# Side-chain replacements in a nanobody designed against PHLPP2

The target is human PH domain leucine-rich repeat-containing protein phosphatase 2 (PHLPP2).

Target sequence: SHGLAEMAGQRNKLCVSALAMDSFAEGVGAVYGMFDGDRNEELPRLLQCTMADVLLEEVQQSTNDTVFMANTFLVSHRKLGMAGQKLGSSALLCYIRPDTADPASSFSLTVANVGTCQAVLCRGGKPVPLSKVFSLEQDPEEAQRVKDQKAIITEDNKVNGVTCCTRMLGCTYLYPWILPKPHISSTPLTIQDELLILGNKALWEHLSYTEAVNAVRHVQDPLAAAKKLCTLAQSYGCQDNVGAMVVYL

Starting nanobody, numbered sequentially rather than by an antibody scheme: EVQLVESGGGLVKPGGSLRLSCAASGFTFSSYDAAWFRQAPGKEREFVSAIRSGGSTTYADSVKGRFTISRDNAKNSLYLQMNSLRAEDTAVYYCAADSYRLYGTYAESYDYWGQGTLVTVSS

Co-folded model of the target and the binder:
């Protein structure tokens, strides 16, 4: 089960969207996603409507989670077409499926992301980050990559004056500085794995991973848990769109 | 300066064979994934075949069994052996390299491109 909260804050648009399917691929798996267009609502909406179908097709073509997740992001990026020429979106996708390598028929979790939406797993009461922050400030290797490709890093720490985010779906006019290739991680799930938190940039700017896990770990209703995370971010001064999803495992 | 230069295109009869070459310079080719794409007049550029830095290969369904991709890392070269050529294989063929190891069948996965070499299959 899951709970989702999205709050516009002080803005007049909601440019964060989410995808949640507790029953996916004929009921054997589950998919959860979060998309943040920063100041555009168009791309998060397109991804919300299309990305699960793309994943469904790709898992039928390969059993390798690096392959089908990478292709899901690349196909989704291409399907944005002209809408993705000047607009971009962070994308985070979490896929839970039966782990065929475990005789006990346990589940595995694969997380893929571009941009600044993040997924954090609560394992034994402790946060385990499963995604990567793709920003000039937080990732020196990404900063060096864009410099080696001769991008101009402006005084406000933006690629060619446009964005601090080094990977996203769309924004094709800034290729090859801005890439759609995701970070991908996989982990088998055990009884120690309590819940998964998905959040956009605004959430994680105001809550540490430890604070978020502690805030929701003992909340019984996942919708109440998600609302609590967003409300906490707002009480700490968040005025941007904020989104949180809590998935009970 | 990164360069990819294709050669070996030409006119060939249906059922014939042709071998394309791509010479790479200005980067460590052996560390990169590489691919061939093609573009027929009035059509979008389409995937033909890819080879990973580790040697594994992928082919479009339309060319499986007829085309063979290979690489020679010592010579910084990529090859495409094309057998049993058909009229629908007529296109400009492009060499591409993936500097970020994206390994995909979509053109957006590749950031270095050659100028292309024309292959015409005609009776």
């Amino acid at each position: 089960s899951h709970g989702l909260a999205e709050m516009a804050g002080q803005r007049n648009k909601l440019c964060v969207s989410a995808l949640a399917m507790d029953s996916f691929a004929e009921g054997v798996g589950a998919v959860y996603g979060m998309f943040d267009g920063d100041r555009n609502e168009e791309l998060p909406r397109l991804l919300q409507c299309t990305m699960a179908d793309v994943l469904l097709e790709e898992v039928q073509q390969s059993t390798n989670d690096t392959v089908f997740m990478a292709n899901t992001f690349l196909v989704s990026h291409r399907k944005l077409g002209m809408a993705g020429q000047k607009l971009g979106s962070s994308a985070l996708l979490c896929y839970i499926r039966p782990d065929t390598a475990d005789p006990a028929s346990s589940f595995s979790l694969t997380v893929a992301n571009v941009g600044t939406c993040q997924a954090v797993l609560c394992r034994g009461g402790k946060p385990v980050p499963l995604s990567k922050v793709f920003s000039l400030e937080q990732d020196p290797e990404e900063a060096q990559r864009v410099k080696d490709q001769k991008a101009i890093i402006t005084e406000d720490n933006k690629v060619n004056g446009v964005t601090c985010c080094t990977r996203m779906l769309g924004c094709t006019y800034l290729y090859p500085w801005i890439l759609p290739k995701p970070h991908i991680s996989s982990t088998p799930l055990t009884i120690q794995d309590e819940l998964l938190i998905l959040g956009n940039k605004a959430l994680w700017e105001h809550l540490s991973y430890t604070e978020a896990v502690n805030a929701v770990r003992h909340v019984q209703d996942p919708l109440a848990a998600a609302k609590k995370l967003c409300t906490l971010a707002q009480s700490y001064g968040c005025q941007d769109n904020v989104g949180a999803m809590v998935v009970y495992l | 300066e990164v360069q990819l230069v294709e050669s070996g295109g030409g006119l060939v009869k249906p059922g014939g064979s042709l071998r394309l070459s791509c010479a790479a310079s200005g980067f460590t080719f052996s560390s990169y994934d590489a691919a061939w794409f093609r573009q027929a007049p009035g059509k979008e550029r389409e995937f033909v075949s890819a080879i990973r830095s580790g040697g594994s290969t992928t082919y479009a369904d339309s060319v499986k069994g007829r085309f063979t991709i290979s690489r020679d890392n010592a010579k910084n070269s990529l090859y495409l052996q094309m057998n049993s050529l058909r009229a629908e294989d007529t296109a400009v063929y492009y060499c591409a390299a993936d500097s970020y190891r994206l390994y995909g069948t979509y053109a957006e996965s590749y950031d270095y491109w050659g100028q292309g070499t024309l292959v015409t299959v005609s009776s």

All structures and changes in binding described here are computed predictions, not measurements.

## Design 1: L102E

L102E puts a carboxylate in place of a leucine in the nanobody's CDR3. The template, meaning the best design so far, is the starting sequence, which has no reliable placement on the target, so L102 has no assignable contacts. The replacement is predicted to be neutral. The variant is just as hard to place, and the template stays.

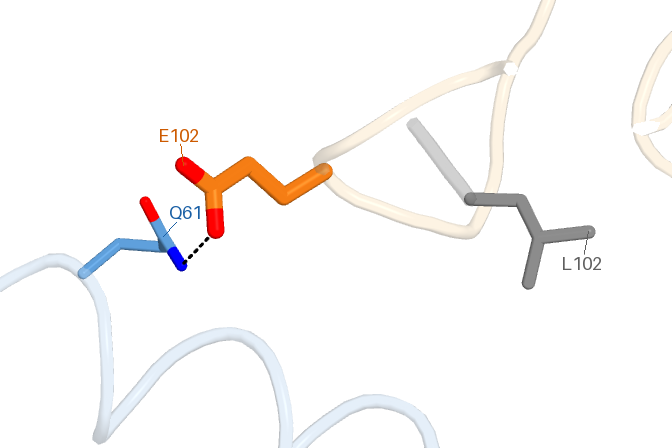
L102E near target Q61, with the old side chain in gray, the new one in orange and the target residue in blue. Each close-up shows one of several predicted models, with close polar atoms joined by dashes; a bond that most other predictions lack is treated as absent in the text.

## Design 2: A34M, R101E and Y112V

A34M enlarges a CDR1 side chain, while in CDR3 R101E reverses a charge and Y112V removes an aromatic ring. None of the old residues has a known partner on the target. The combination scores as poorly as the template. No dependable binding mode emerges, and the replacements are dropped.

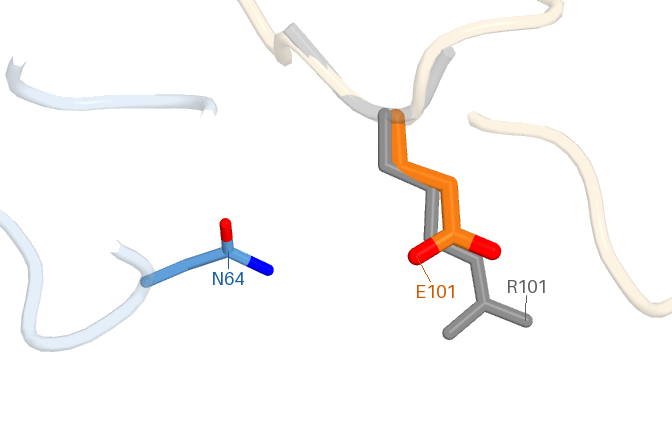
The R101E replacement, with target N64.

## Design 3: Y110W

Y110W gives a larger ring to a CDR3 position whose contacts are also undefined. The calculation has no preference between this design and the template. Extra aromatic surface here does not settle the nanobody on a site, so Y110 stays.

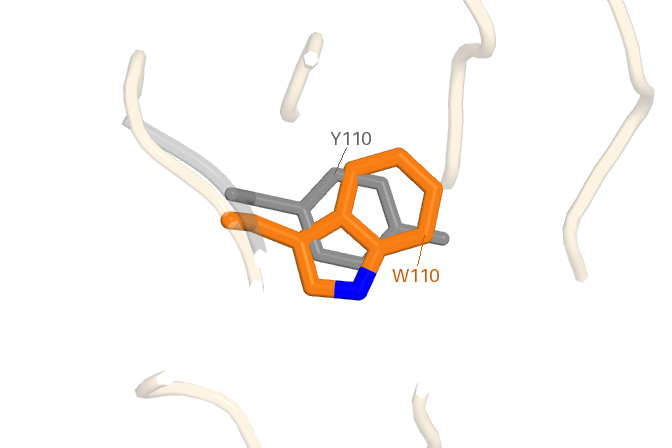
Close-up of Y110W in the nanobody.

## Design 4: A34M and S99E

A34M is now paired with S99E, which adds a negative charge near the start of CDR3. Neither old residue can be assigned a target contact. The pair comes out level with the template in the prediction. Its position on the target remains uncertain, and it is not kept.

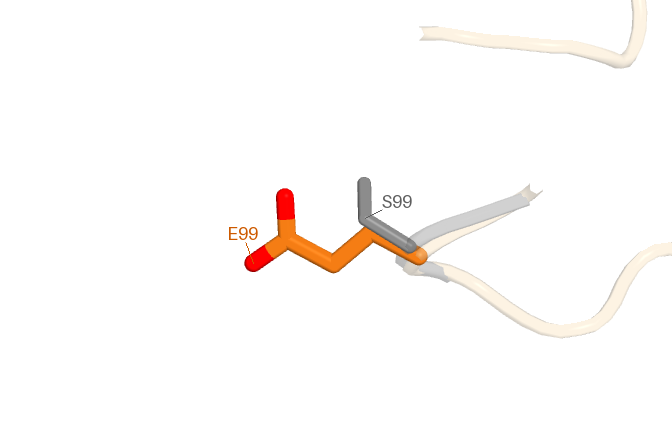
S99E, with the template superposed on the variant.

## Design 5: S99E

S99E is made alone, again replacing a serine with no defined contacts. Predicted affinity is much higher, and this design becomes the template.

The nanobody now adopts a credible pose, yet E99 makes no persistent contact with the target. The effect is presumably indirect, perhaps through the conformation of CDR3. Design 4 differs only by also carrying A34M, so methionine at 34 appears to cancel the benefit.

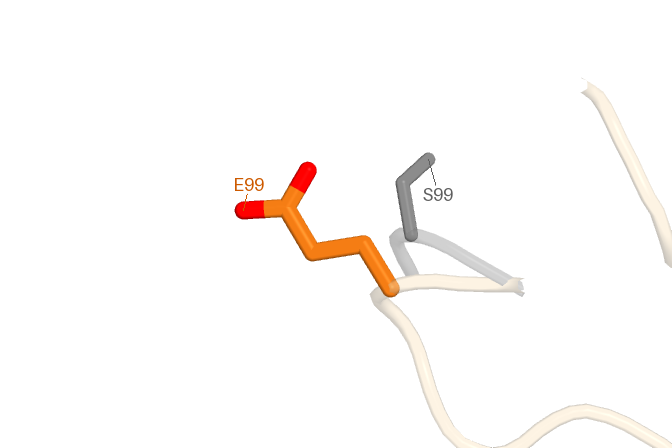
The serine and glutamate side chains of S99E, overlaid.

## Design 6: A34M and R101E

A34M and R101E are added to the template carrying E99. Nanobody A34 has no lasting target contact, and R101 only grazes target V67. The pair is strongly disfavored by the calculation and is discarded.

The pose is no longer reliable, so no new contacts can be read. Either replacement could be responsible, although designs 4 and 5 cast suspicion on A34M. This position usually faces the core of a nanobody, where extra bulk might shift the neighboring loops.

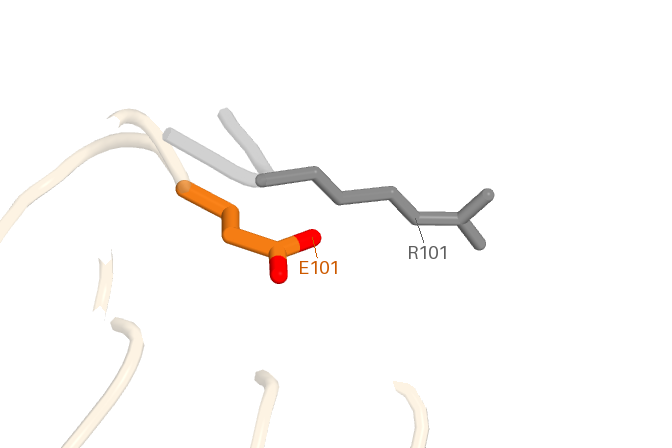
Close-up of R101E in the nanobody.

## Design 7: T57E and R101E

R101E is combined with T57E in CDR2. In the template, T57 has no consistent partner on the target and R101 brushes target V67. This design scores far above the template and takes its place.

E57 makes no stable contact either, and E101 lightly touches target V67 and N71. Nearby, nanobody Y100 gains packing against V67, while Y106 loses its contact with target V75. A small repositioning of CDR3 or the more negative charge may contribute, but the two replacements cannot be credited separately. Because R101E is compatible with a large gain, A34M looks the likelier cause of the loss in design 6.

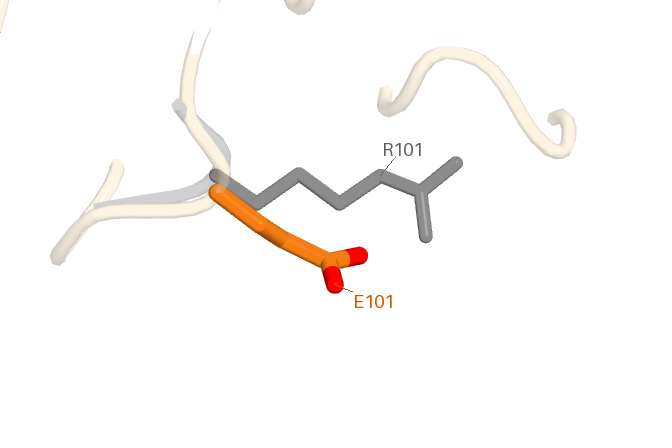
The arginine and glutamate side chains of R101E.

## Design 8: S56D and Y112V

S56D adds another acid to CDR2, and Y112V shortens the last side chain of CDR3. Neither old residue is in regular contact with the target. The design comes out slightly ahead in the prediction, and both replacements are carried forward. D56 and V112 do not engage the target either, so the contacts leave this small gain unexplained.

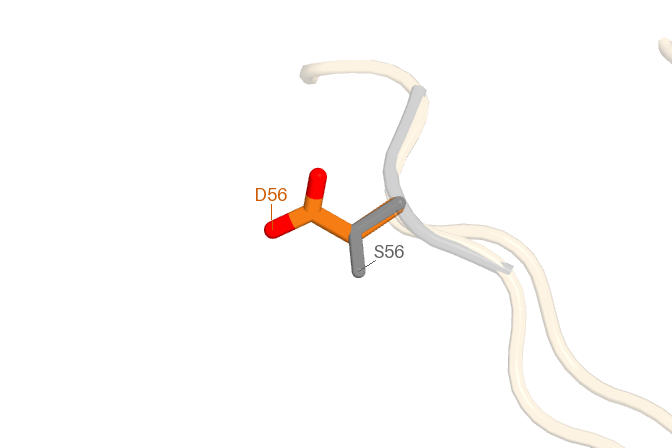
Close-up of S56D in the nanobody.

## Design 9: Y106F

Y106F removes the hydroxyl from a CDR3 tyrosine that rests against target L74 and R78. Predicted affinity is essentially unchanged, and the template keeps Y106.

F106 lies against the same residues and also reaches target V75. The ring probably does the useful work, covering the leucine and the aliphatic part of the arginine, while the hydroxyl seems dispensable.

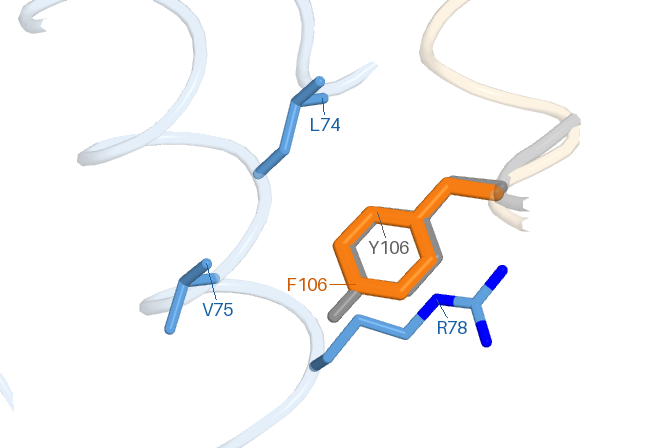
Y106F beside target L74, V75 and R78.

## Design 10: Y106F and V112Y

Y106F is repeated along with V112Y, which restores the starting tyrosine. In the template, Y106 contacts target L74 and R78, and V112 has no persistent target partner. The pair scores about the same as the template and is not adopted.

F106 retains the packing with L74 and R78, and Y112 gains no lasting contact. Since Y106F alone is neutral in the prediction, the choice between valine and tyrosine at 112 appears to matter little.

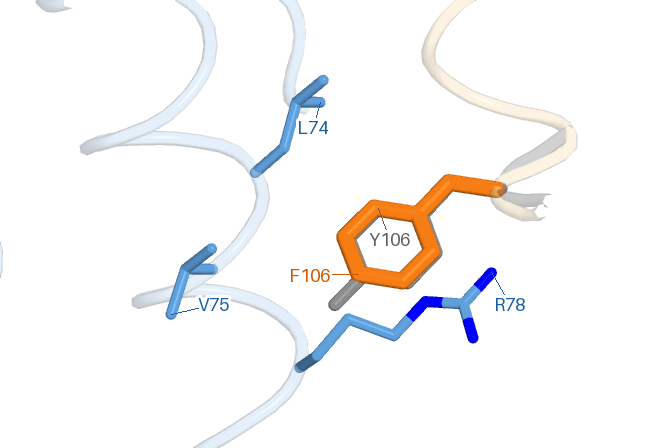
The two rings of Y106F, with target L74, V75 and R78.

## Design 11: S109A

S109A removes the hydroxyl from a CDR3 serine whose backbone forms a hydrogen bond with target K181. The replacement is predicted to be neutral, leaving the template as it is.

A109 makes the same bond, as expected of an interaction that uses the main chain. Nanobody Y106 also regains contact with target V75, with no evident benefit.

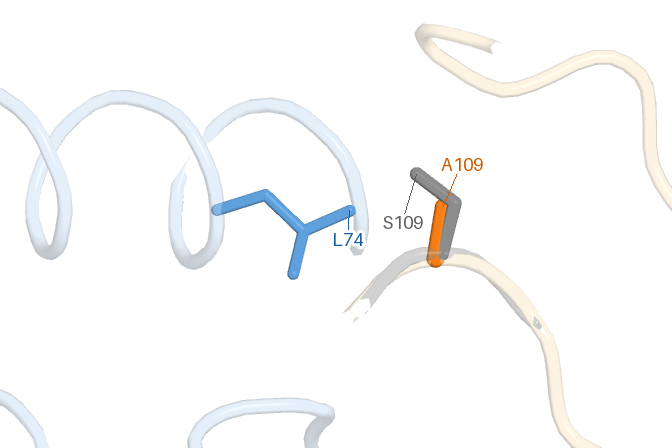
The S109A replacement, with target L74.

## Design 12: A107Y and E108I

A107Y and E108I place bulky, largely nonpolar side chains at adjacent CDR3 positions. A107 only skims target R78 and Y175. E108 forms a salt bridge with R78 and lies against target Y175 and P180. The prediction puts this design far behind the template, and both replacements are rejected.

The variant cannot be placed with confidence. Isoleucine cannot pair with the charge of R78, and tyrosine may be too large for the space around A107. Either could account for the loss, and this design does not separate them.

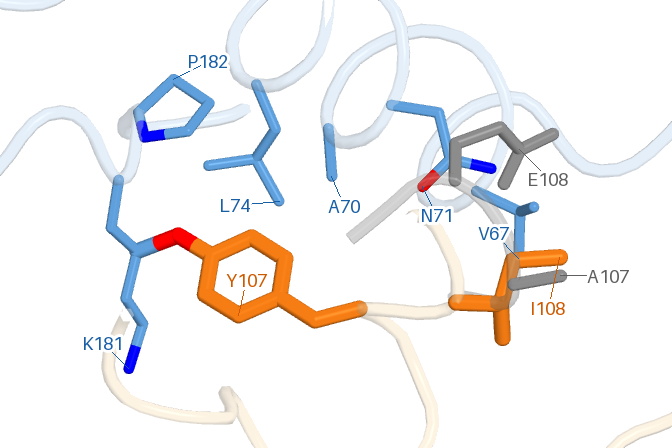
A107Y and E108I, with the template superposed on the variant and target V67, A70, N71, L74, K181 and P182 drawn.

## Design 13: G104D and S109A

G104D replaces a CDR3 glycine that has no regular target contact. It comes with S109A, at the residue whose backbone bonds to target K181. The calculation slightly favors the pair, which becomes the new template.

D104 finds no steady partner, A109 keeps the backbone bond, and nanobody Y106 picks up target V75. S109A alone gives that same V75 contact without a gain, so the improvement probably depends on G104D. Aspartate might restrict the loop's flexibility or add helpful charge, but no direct contact accounts for it.

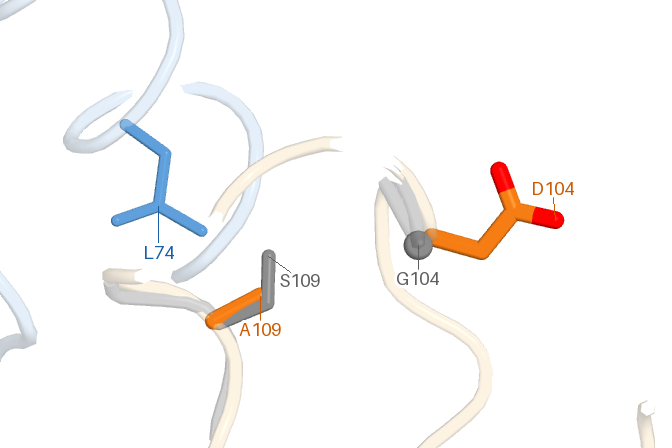
G104D and S109A, with target L74.

## Design 14: D98Q, E101F and A109Q

D98Q and E101F remove negative charges from CDR3, and A109Q lengthens a small side chain. In the template, D98 forms a salt bridge with target K181, A109 bonds to that lysine through its backbone, and E101 grazes target V67 and N71. The combination is predicted to be strongly deleterious and is not kept.

No trustworthy pose remains. Losing the charge pair with K181 is a plausible cause, since glutamine can form hydrogen bonds but cannot balance a lysine's charge. The ring at 101 or the added bulk at 109 could also disturb the loop.

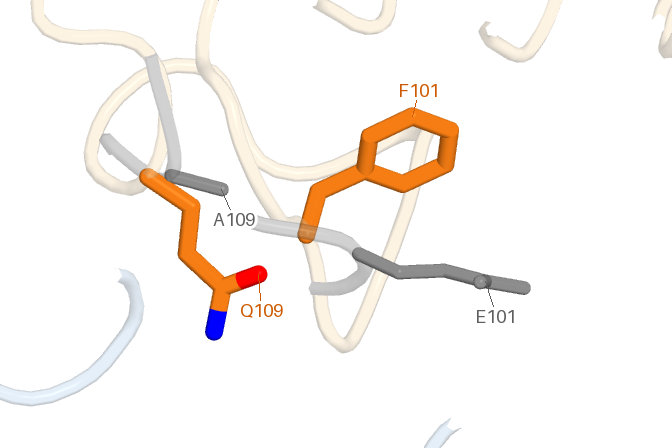
E101F and A109Q, with the template superposed on the variant.

## Design 15: D111E

D111E adds a methylene to a CDR3 aspartate that lies against target K181 and forms a salt bridge with it. The calculation neither favors nor disfavors the change, so D111 stays.

E111 keeps the bridge to K181 and forms another with target R167. Nanobody R45 now meets target Y175, while E108 trades its packing against Y175 for target L74. These shifts may offset one another, or an exposed salt bridge may barely repay the cost of displacing water. Either acid seems to serve here.

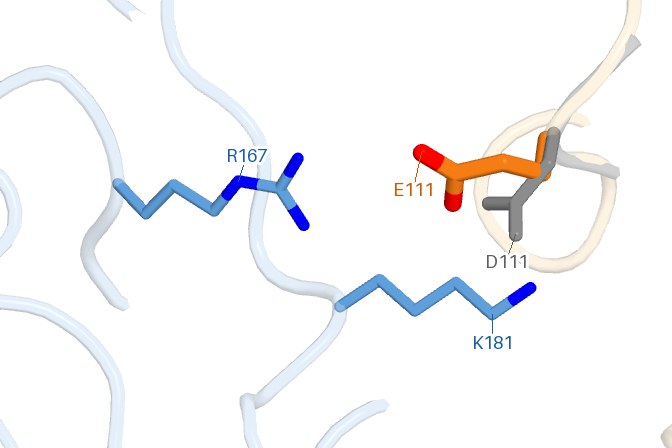
D111E with target R167 and K181.

## Design 16: D56S and Y106F

D56S restores the starting serine in CDR2, and Y106F again removes the tyrosine hydroxyl. D56 has no stable target contact, whereas Y106 covers target L74, V75 and R78. Predicted affinity hardly moves, and the template is retained.

S56 makes no lasting contact, and F106 covers the same patch as the tyrosine. Each replacement from design 8 has now been reversed alongside Y106F without a clear cost, so that slight gain cannot be assigned to either.

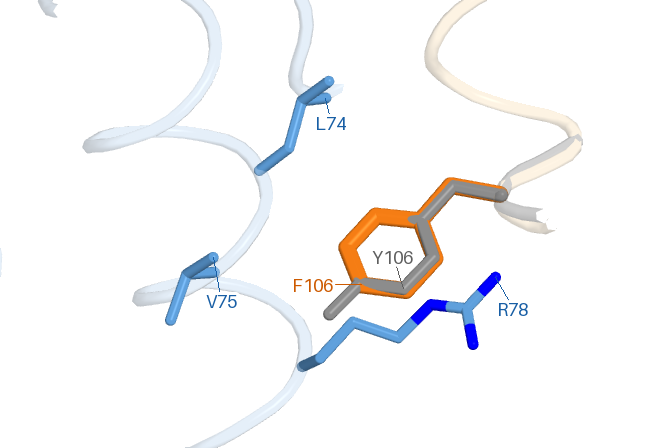
Close-up of Y106F with target L74, V75 and R78.

## The resulting nanobody

The best overall is design 13, which carries S56D, T57E, S99E, R101E, G104D, S109A and Y112V. Its predicted affinity is far higher than that of the starting nanobody, and its interface is modelled with confidence.

Final sequence: EVQLVESGGGLVKPGGSLRLSCAASGFTFSSYDAAWFRQAPGKEREFVSAIRSGGDETYADSVKGRFTISRDNAKNSLYLQMNSLRAEDTAVYYCAADEYELYDTYAEAYDVWGQGTLVTVSS

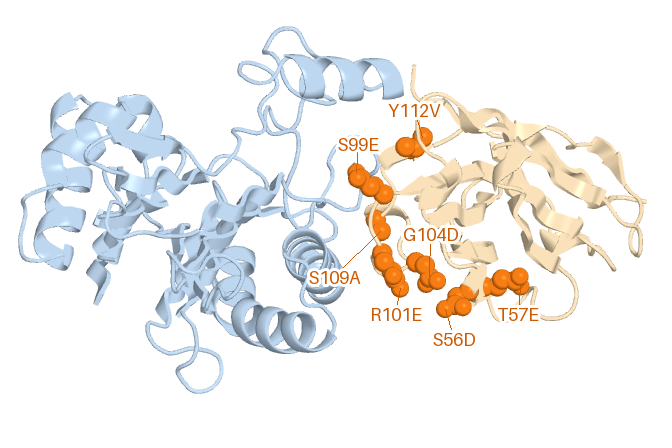
The whole final complex, with the target in pale blue, the nanobody in pale orange and side chains that differ from the start as orange spheres.

## What the predictions favor against PHLPP2

CDR3 carries the modelled interface, with aromatic and aliphatic side chains covering a helical surface of the target. Nanobody Y100 sits against target T66 and V67, and L102 against V67, A70, N71 and L74. Nanobody Y103 contacts target E58, N71 and V75, forming hydrogen bonds to E58 and, through the backbone, to N71. These positions are not varied in a well-placed design, so their roles rest on the structure alone. At 106, tyrosine and phenylalanine are equally suited to target L74, V75 and R78.

The predictions favor acids opposite the target's basic residues. Nanobody E108 pairs with target R78 while lying against H77, Y175 and P180. Target K181 is met by nanobody D98, by either acid at 111, and by the backbone at 109, where serine and alanine both fit.

The largest predicted gains come with glutamates that have little or no target contact: S99E alone, then T57E and R101E together. Positions around the interface therefore deserve attention, while an added contact need not raise predicted affinity.

The predictions argue against methionine at nanobody position 34. They also disfavor combinations that remove the acid at 98 or 108 while enlarging other CDR3 side chains, although the share of each replacement in those losses is unresolved.